# Editing a minibinder against a Nitrospira PilZ domain protein

The target is a PilZ domain-containing protein from an unclassified Nitrospira: MEKRASERVPYSLDAKIISAGKTYDGSIENVSEGGIEYLMTSLVETPKHFIPDKVIEINFQIPSGEILHLTCQVKWYVEVDPHDRKLMLGMKIIDPHQRYKELLRNLSN

The starting binder has 87 residues: DLFDLLLELFEDDEELRRYFRLMEDSPPFQNFQNNLQRIIRNFYENNGGGPTEEEMEDFVEDLRSMARAFRRYFRGSDFLARARREQ

The predicted pose of the binder on its target:
Amino acid sequence: MEKRASERVPYSLDAKIISAGKTYDGSIENVSEGGIEYLMTSLVETPKHFIPDKVIEINFQIPSGEILHLTCQVKWYVEVDPHDRKLMLGMKIIDPHQRYKELLRNLSN
Amino acid sequence: DLFDLLLELFEDDEELRRYFRLMEDSPPFQNFQNNLQRIIRNFYENNGGGPTEEEMEDFVEDLRSMARAFRRYFRGSDFLARARREQ
Repeated sequence: MEKRASERVPYSLDAKIISAGKTYDGSIENVSEGGIEYLMTSLVETPKHFIPDKVIEINFQIPSGEILHLTCQVKWYVEVDPHDRKLMLGMKIIDPHQRYKELLRNLSN
Repeated sequence: DLFDLLLELFEDDEELRRYFRLMEDSPPFQNFQNNLQRIIRNFYENNGGGPTEEEMEDFVEDLRSMARAFRRYFRGSDFLARARREQ
């Protein structure tokens, strides 16, 4: 089987990240079977909460009204504005559940 | 070599490659280089001396995604606009 698990699909949706007991606001920018790219809009006092290998949670409500919860590992971040300390995150989804896989499949059609 | 990898990641963007060469000590480029080093170090620590072909391909895609994100947001920053005016 030659399917790539990392194919990215544009997907814009507000989402919350929970790291070290703190909640951050932002939006999903694109998704794949095993990964999410996310733009954080909350101010981040220190990017050390999002260094590679950090395990975080992401929560978002899909159009049906269902709230999906995913556990993710940070793969990379980019600090794009030093004054605002906004971050772009790339994260790997740990054990993506079936409901997420269905969402991705529907977006890819 | 990290600098060679940086140039490869942005091979289609001569303007950004120029800024890497001229402004490599500036905070945005230093932050990106430090992040790149961490990601590379983590990959080899987690996969040792034996990543699979699929793991290597996923790693390369992660690097390219990070580079695209950096270019997108760096080009929208005041730093780049200010540097262009000073030329």

Every structure and outcome here is a computed prediction, with nothing measured at the bench.

The binder's third and fourth helices lie against the target's strands, covering Trp76, Tyr77, Val78 and Val80, with the target's Glu29, Glu37 and Lys75 nearby. Each round edits the reference, meaning the best design so far.

## Round 1: D58F+A69R

Does D58F+A69R improve or worsen predicted binding? It worsens it greatly, and no reliable pose emerges. Binder Asp58 has no steady contact, while Ala69 rests on target Trp76. Arginine may be too bulky there, but the edits cannot be separated.

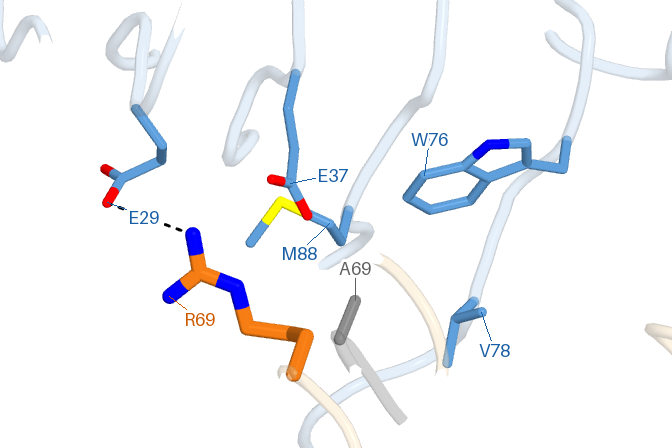
A69R near target Trp76, Val78 and Met88, with the old side chain gray, the new one orange and target residues blue. In every panel, a dashed line is a polar contact in that particular model; a bond that most other predictions lack is treated as absent in the text.

## Round 2: I39Y

Is I39Y a predicted gain, loss or wash? A large gain. In helix 3, Ile39 touches target Pro52 and Trp76. Tyrosine lies against target Lys75 and Trp76, while binder Asn42 picks up Pro52. A broad ring plausibly covers the tryptophan and the lysine's hydrocarbon stem better. This becomes the reference.

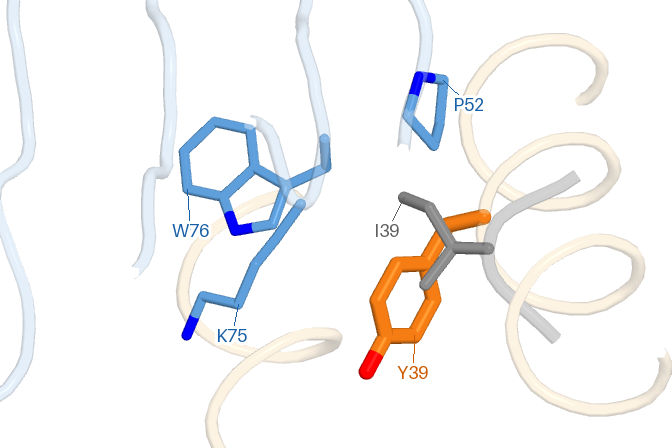
I39Y with target Pro52, Lys75 and Trp76.

## Round 3: M66P+R75S

Is M66P+R75S likely to strengthen binding? No, it is predicted to weaken it severely, leaving no trustworthy pose. Binder Met66 sits on target Trp76 and Val78, whereas loop residue Arg75 has no steady partner. Proline could both shrink that contact and disrupt helix 4, though it is not tested alone.

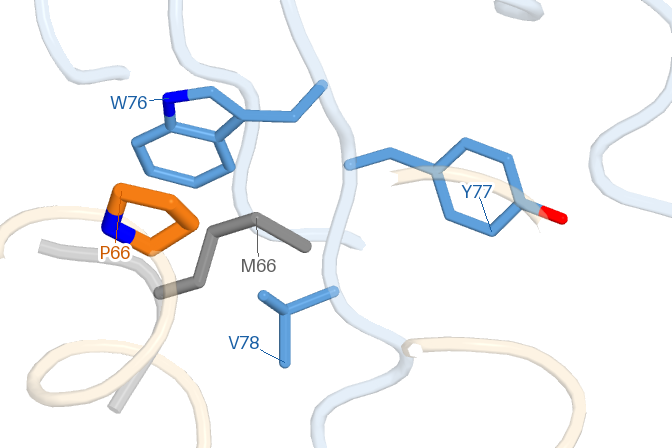
M66P with target Trp76, Tyr77 and Val78.

## Round 4: Y39D

Does Y39D make the modelled binder stickier? No, far less sticky, with no dependable pose. The ring against target Lys75 and Trp76 gives way to a short carboxylate. Despite the nearby lysine, this position seems to need nonpolar surface, which isoleucine and tyrosine both supply.

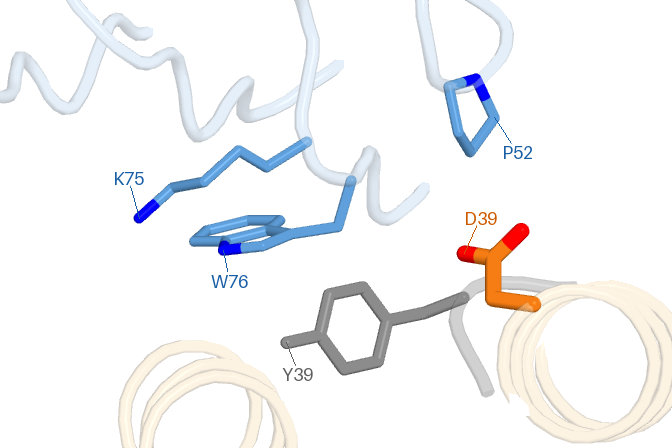
Y39D laid onto the earlier design's pose, with target Pro52, Lys75 and Trp76.

## Round 5: N42A+F74Y

Does predicted binding survive N42A+F74Y intact? Yes, and it improves. Binder Ala42 keeps asparagine's contact with target Pro52 but loses its hydrogen bond to Asp53. In the binder's loop, Tyr74 reaches target Val80 and Pro82, where phenylalanine had no steady contact. The pose shifts, and binder Asn35 hydrogen-bonds to target Glu79. Either edit could be responsible, and both enter the reference.

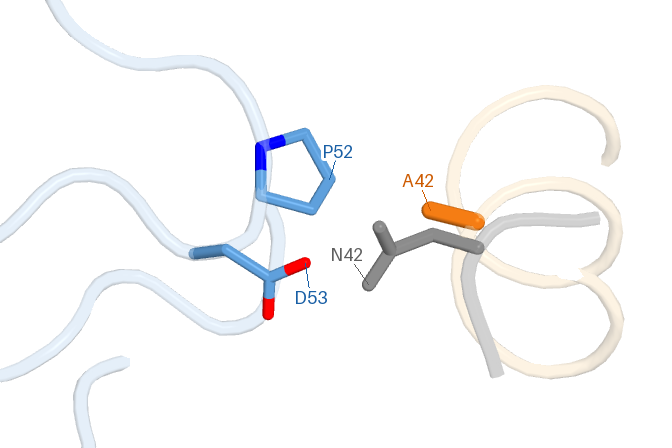
N42A with target Pro52 and Asp53.

## Round 6: Y73H+R75Y

Does Y73H+R75Y help or hurt in the model? It hurts. Binder His73 retains tyrosine's hydrogen bond to target Glu29 and its packing on Leu39, Val80 and Met88. However, the backbone hydrogen bond that binder Arg75 now makes with target Val80 disappears, as does the bond from binder Ser65 to target Glu37. The loop may have moved, through either edit.

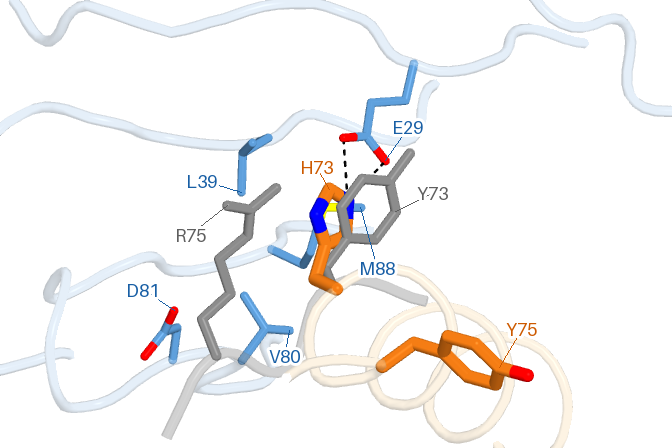
Y73H+R75Y with target Glu29, Leu39, Val80 and Met88.

## Round 7: F70H+R75A

What about F70H+R75A: gain, loss or wash? A predicted loss. Binder Phe70 leans on target Val78, which the smaller, more polar histidine only grazes. Ala75 also lacks the backbone bond to target Val80. Either change might loosen this end of the interface.

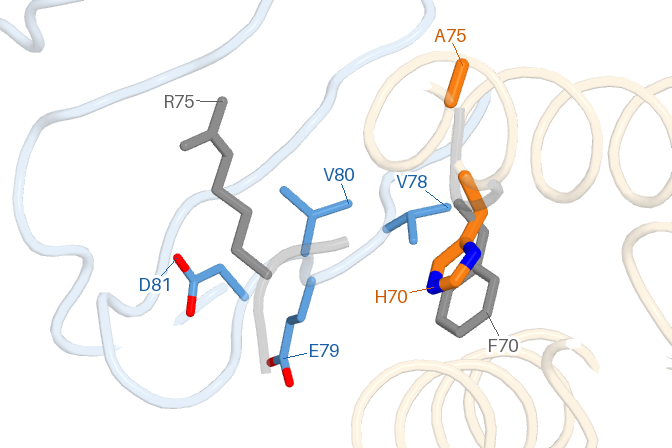
F70H+R75A with target Val78, Glu79 and Val80.

## Round 8: R38L+V60Y

Is R38L+V60Y expected to strengthen binding? Yes. Binder Arg38 contacts target Pro52 and Tyr77, hydrogen-bonding to the latter. Leucine gives up that bond, keeps both neighbours and adds target Ile51, plausibly suiting this nonpolar patch. Binder position 60 has no steady contact before or after, although an indirect contribution remains possible. The reference takes both edits.

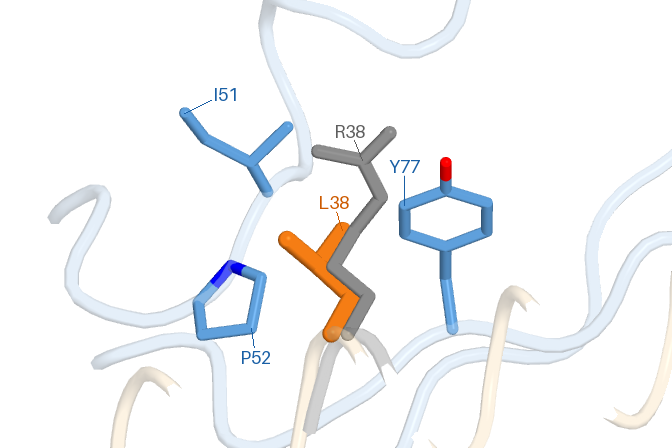
R38L with target Ile51, Pro52 and Tyr77.

## Round 9: S65D+Y73L

Does S65D+Y73L make the binder stickier? No, the prediction is less sticky. Binder Ser65 hydrogen-bonds to target Glu37, and aspartate puts a like charge beside that acid. Leu73 touches target Val78, Val80 and Met88 but loses tyrosine's hold on Glu29 and Leu39. The pose shifts, and both edits are suspects.

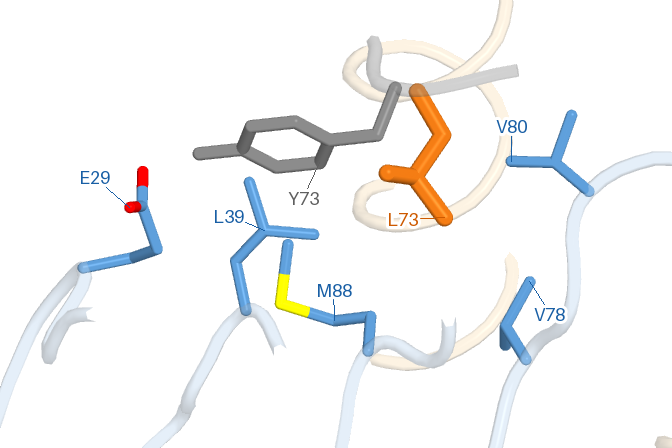
Y73L with target Glu29, Leu39, Val80 and Met88.

## Round 10: E11R+M66Q

Does computed binding survive E11R+M66Q? No, it weakens sharply. Binder position 11 has no steady contact with either charge. Gln66 still touches target Trp76 and Val78, but brings a polar amide to them, and binder Asn35 loses target Tyr77, Val78 and Glu79. The pair alone cannot assign blame.

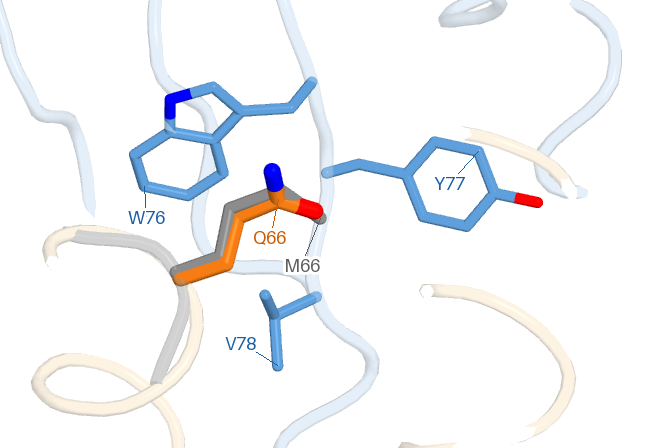
M66Q with target Trp76, Tyr77 and Val78.

## Round 11: P27E

Does P27E improve or worsen predicted binding? Neither; it looks neutral. Proline and glutamate at this helix 3 position both lack steady target contacts, which probably explains the tolerance. The reference stays.

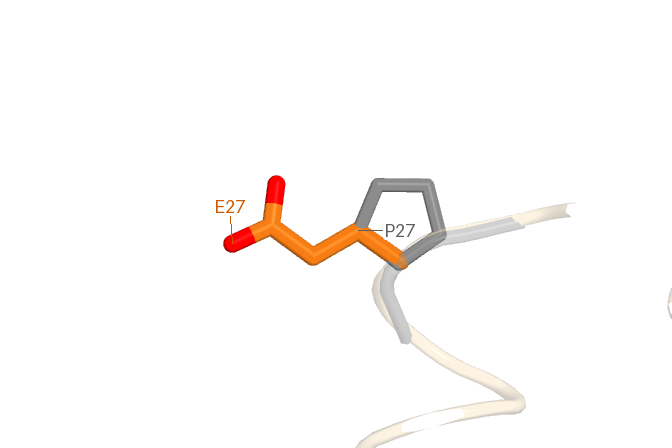
P27E, with no target residue close enough to draw.

## Round 12: M66Q+Y73L

Is M66Q+Y73L a gain, loss or wash? A loss, by prediction. Binder Gln66 stays on target Trp76 and Val78, while Leu73 trades target Glu29 and Leu39 for Val78 and Lys86. In the shifted pose, binder Asn31 loses its hydrogen bond to target Glu79. The drop is milder than with E11R+M66Q, and the contacts do not say why.

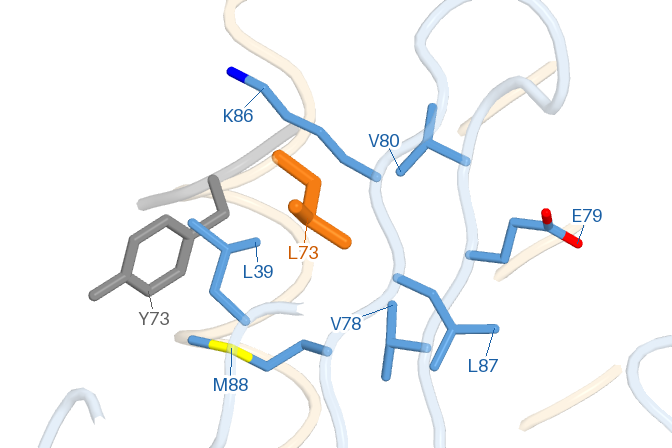
Y73L with target Val78, Val80, Lys86 and Met88.

## Round 13: Y73L

Is Y73L alone likely to strengthen binding? No, the model says it weakens it. Leucine finds target Val78, Lys86 and Leu87 and keeps Val80 and Met88, but the pose shifts and its links to Glu29 and Leu39 are gone. Tyrosine probably suits this mixed surface by combining a large nonpolar ring with a hydroxyl for the acid.

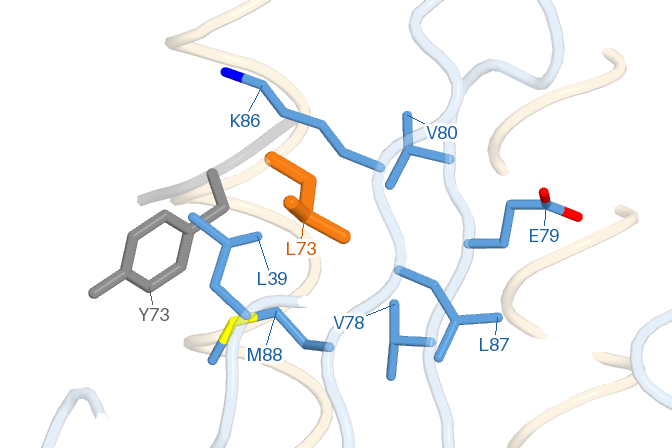
Y73L with target Leu39, Val80, Leu87 and Met88.

## Round 14: D58E+M66Q

Does D58E+M66Q make the modelled binder stickier? No, much less sticky. Binder Glu58, longer than the unpartnered aspartate, forms a salt bridge with target Lys75. Gln66 remains on target Trp76 and Val78, while binder Asn35 and Leu38 lose contacts. Whatever the bridge contributes, it does not rescue the pair.

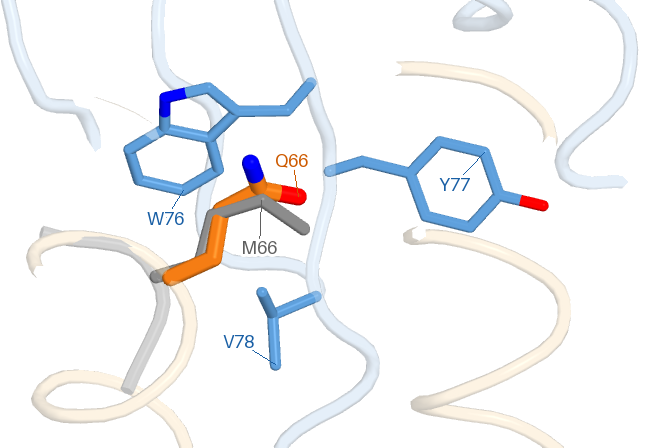
M66Q beside target Trp76, Tyr77 and Val78.

## Round 15: P27E+P28A

Does predicted binding come through P27E+P28A intact? Yes, about unchanged. Neither binder position steadily touches the target before or after, so these prolines appear dispensable for the interface. The reference stays.

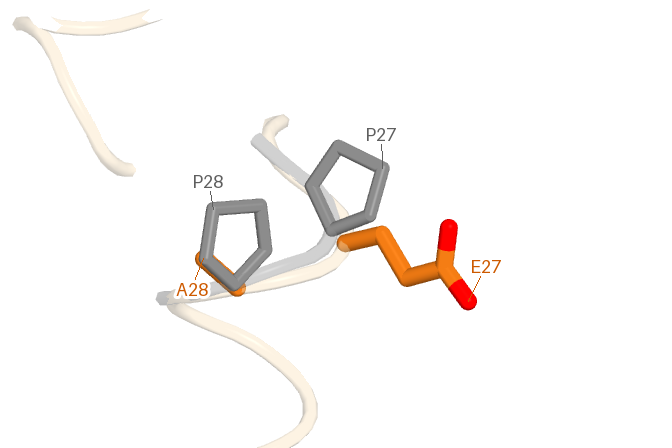
P27E+P28A, with no target residue near enough to show.

## Round 16: M66Q

Does M66Q by itself improve or worsen predicted binding? It worsens it greatly. Glutamine touches target Trp76 and Val78 just as methionine does, yet binder Asn35 loses target Val78 and Glu79, and binder Leu38 loses target Ile51. Burying an amide on nonpolar surface is probably costly, even when the neighbours stay the same. This edit could account for the losses in rounds 10 and 14.

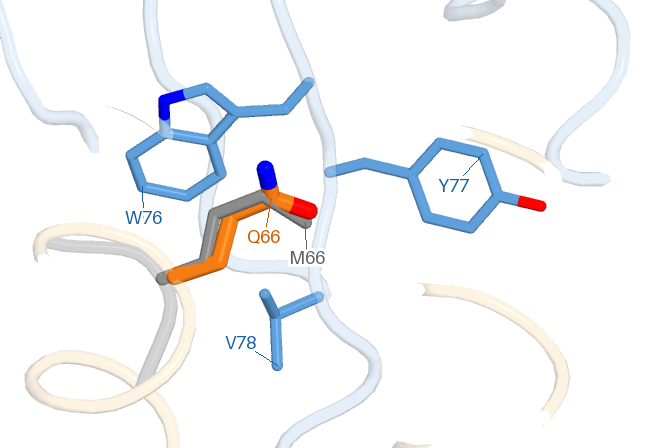
M66Q against target Trp76, Tyr77 and Val78.

## Round 17: Y74K

Is Y74K a gain, loss or wash? A computed loss. Binder Tyr74 covers target Val80 and Pro82, whereas lysine finds no steady partner, and binder Tyr73 loses its bond to target Glu29. A flexible, charged chain seems a poor substitute for the ring.

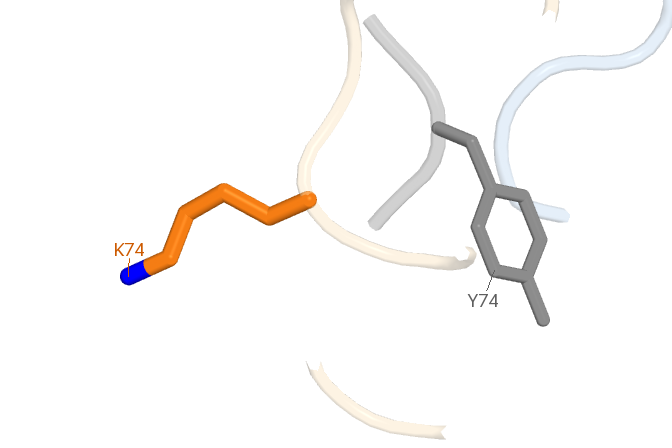
Y74K with the old binder laid onto the new pose and no target residue close enough to draw.

## The overall best design

The round 8 design, carrying R38L+I39Y+N42A+V60Y+F74Y, has a confidently modelled interface and is predicted to bind far better than the start: DLFDLLLELFEDDEELRRYFRLMEDSPPFQNFQNNLQLYIRAFYENNGGGPTEEEMEDFYEDLRSMARAFRRYYRGSDFLARARREQ

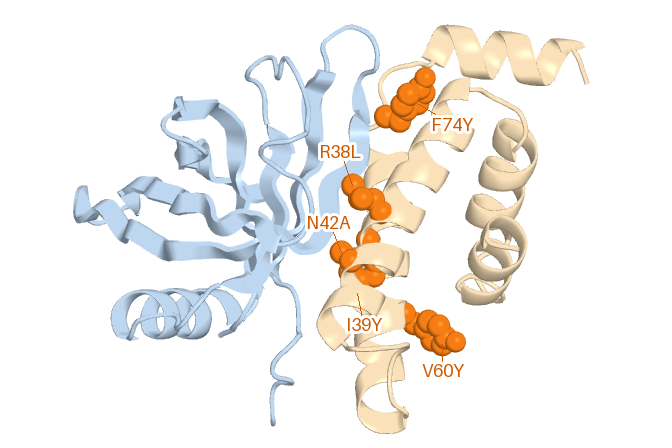
The final complex, with the target pale blue, the binder pale orange and side chains that differ from the start as orange spheres.

## What this target wants

The predictions favor nonpolar cover for target Trp76 and Val78, with single edits supporting tyrosine at binder position 39 and methionine at 66. They also support binder Tyr73, spanning target Glu29, Leu39, Val80 and Met88, and Tyr74 on target Val80 and Pro82.

Evidence from paired edits is less certain, but points to binder Leu38 and Ala42 around target Pro52, a small residue at 69, phenylalanine at 70 and an uncharged hydrogen-bond donor at 65. Binder Arg75, whose backbone bonds to target Val80, is present throughout the better designs but never changed alone. Binder positions 27 and 28 look tolerant.

The predictions argue against aspartate at binder position 39, glutamine at 66, leucine at 73 and lysine at 74. More tentatively, they discourage proline at 66, arginine at 69 and an acid facing target Glu37.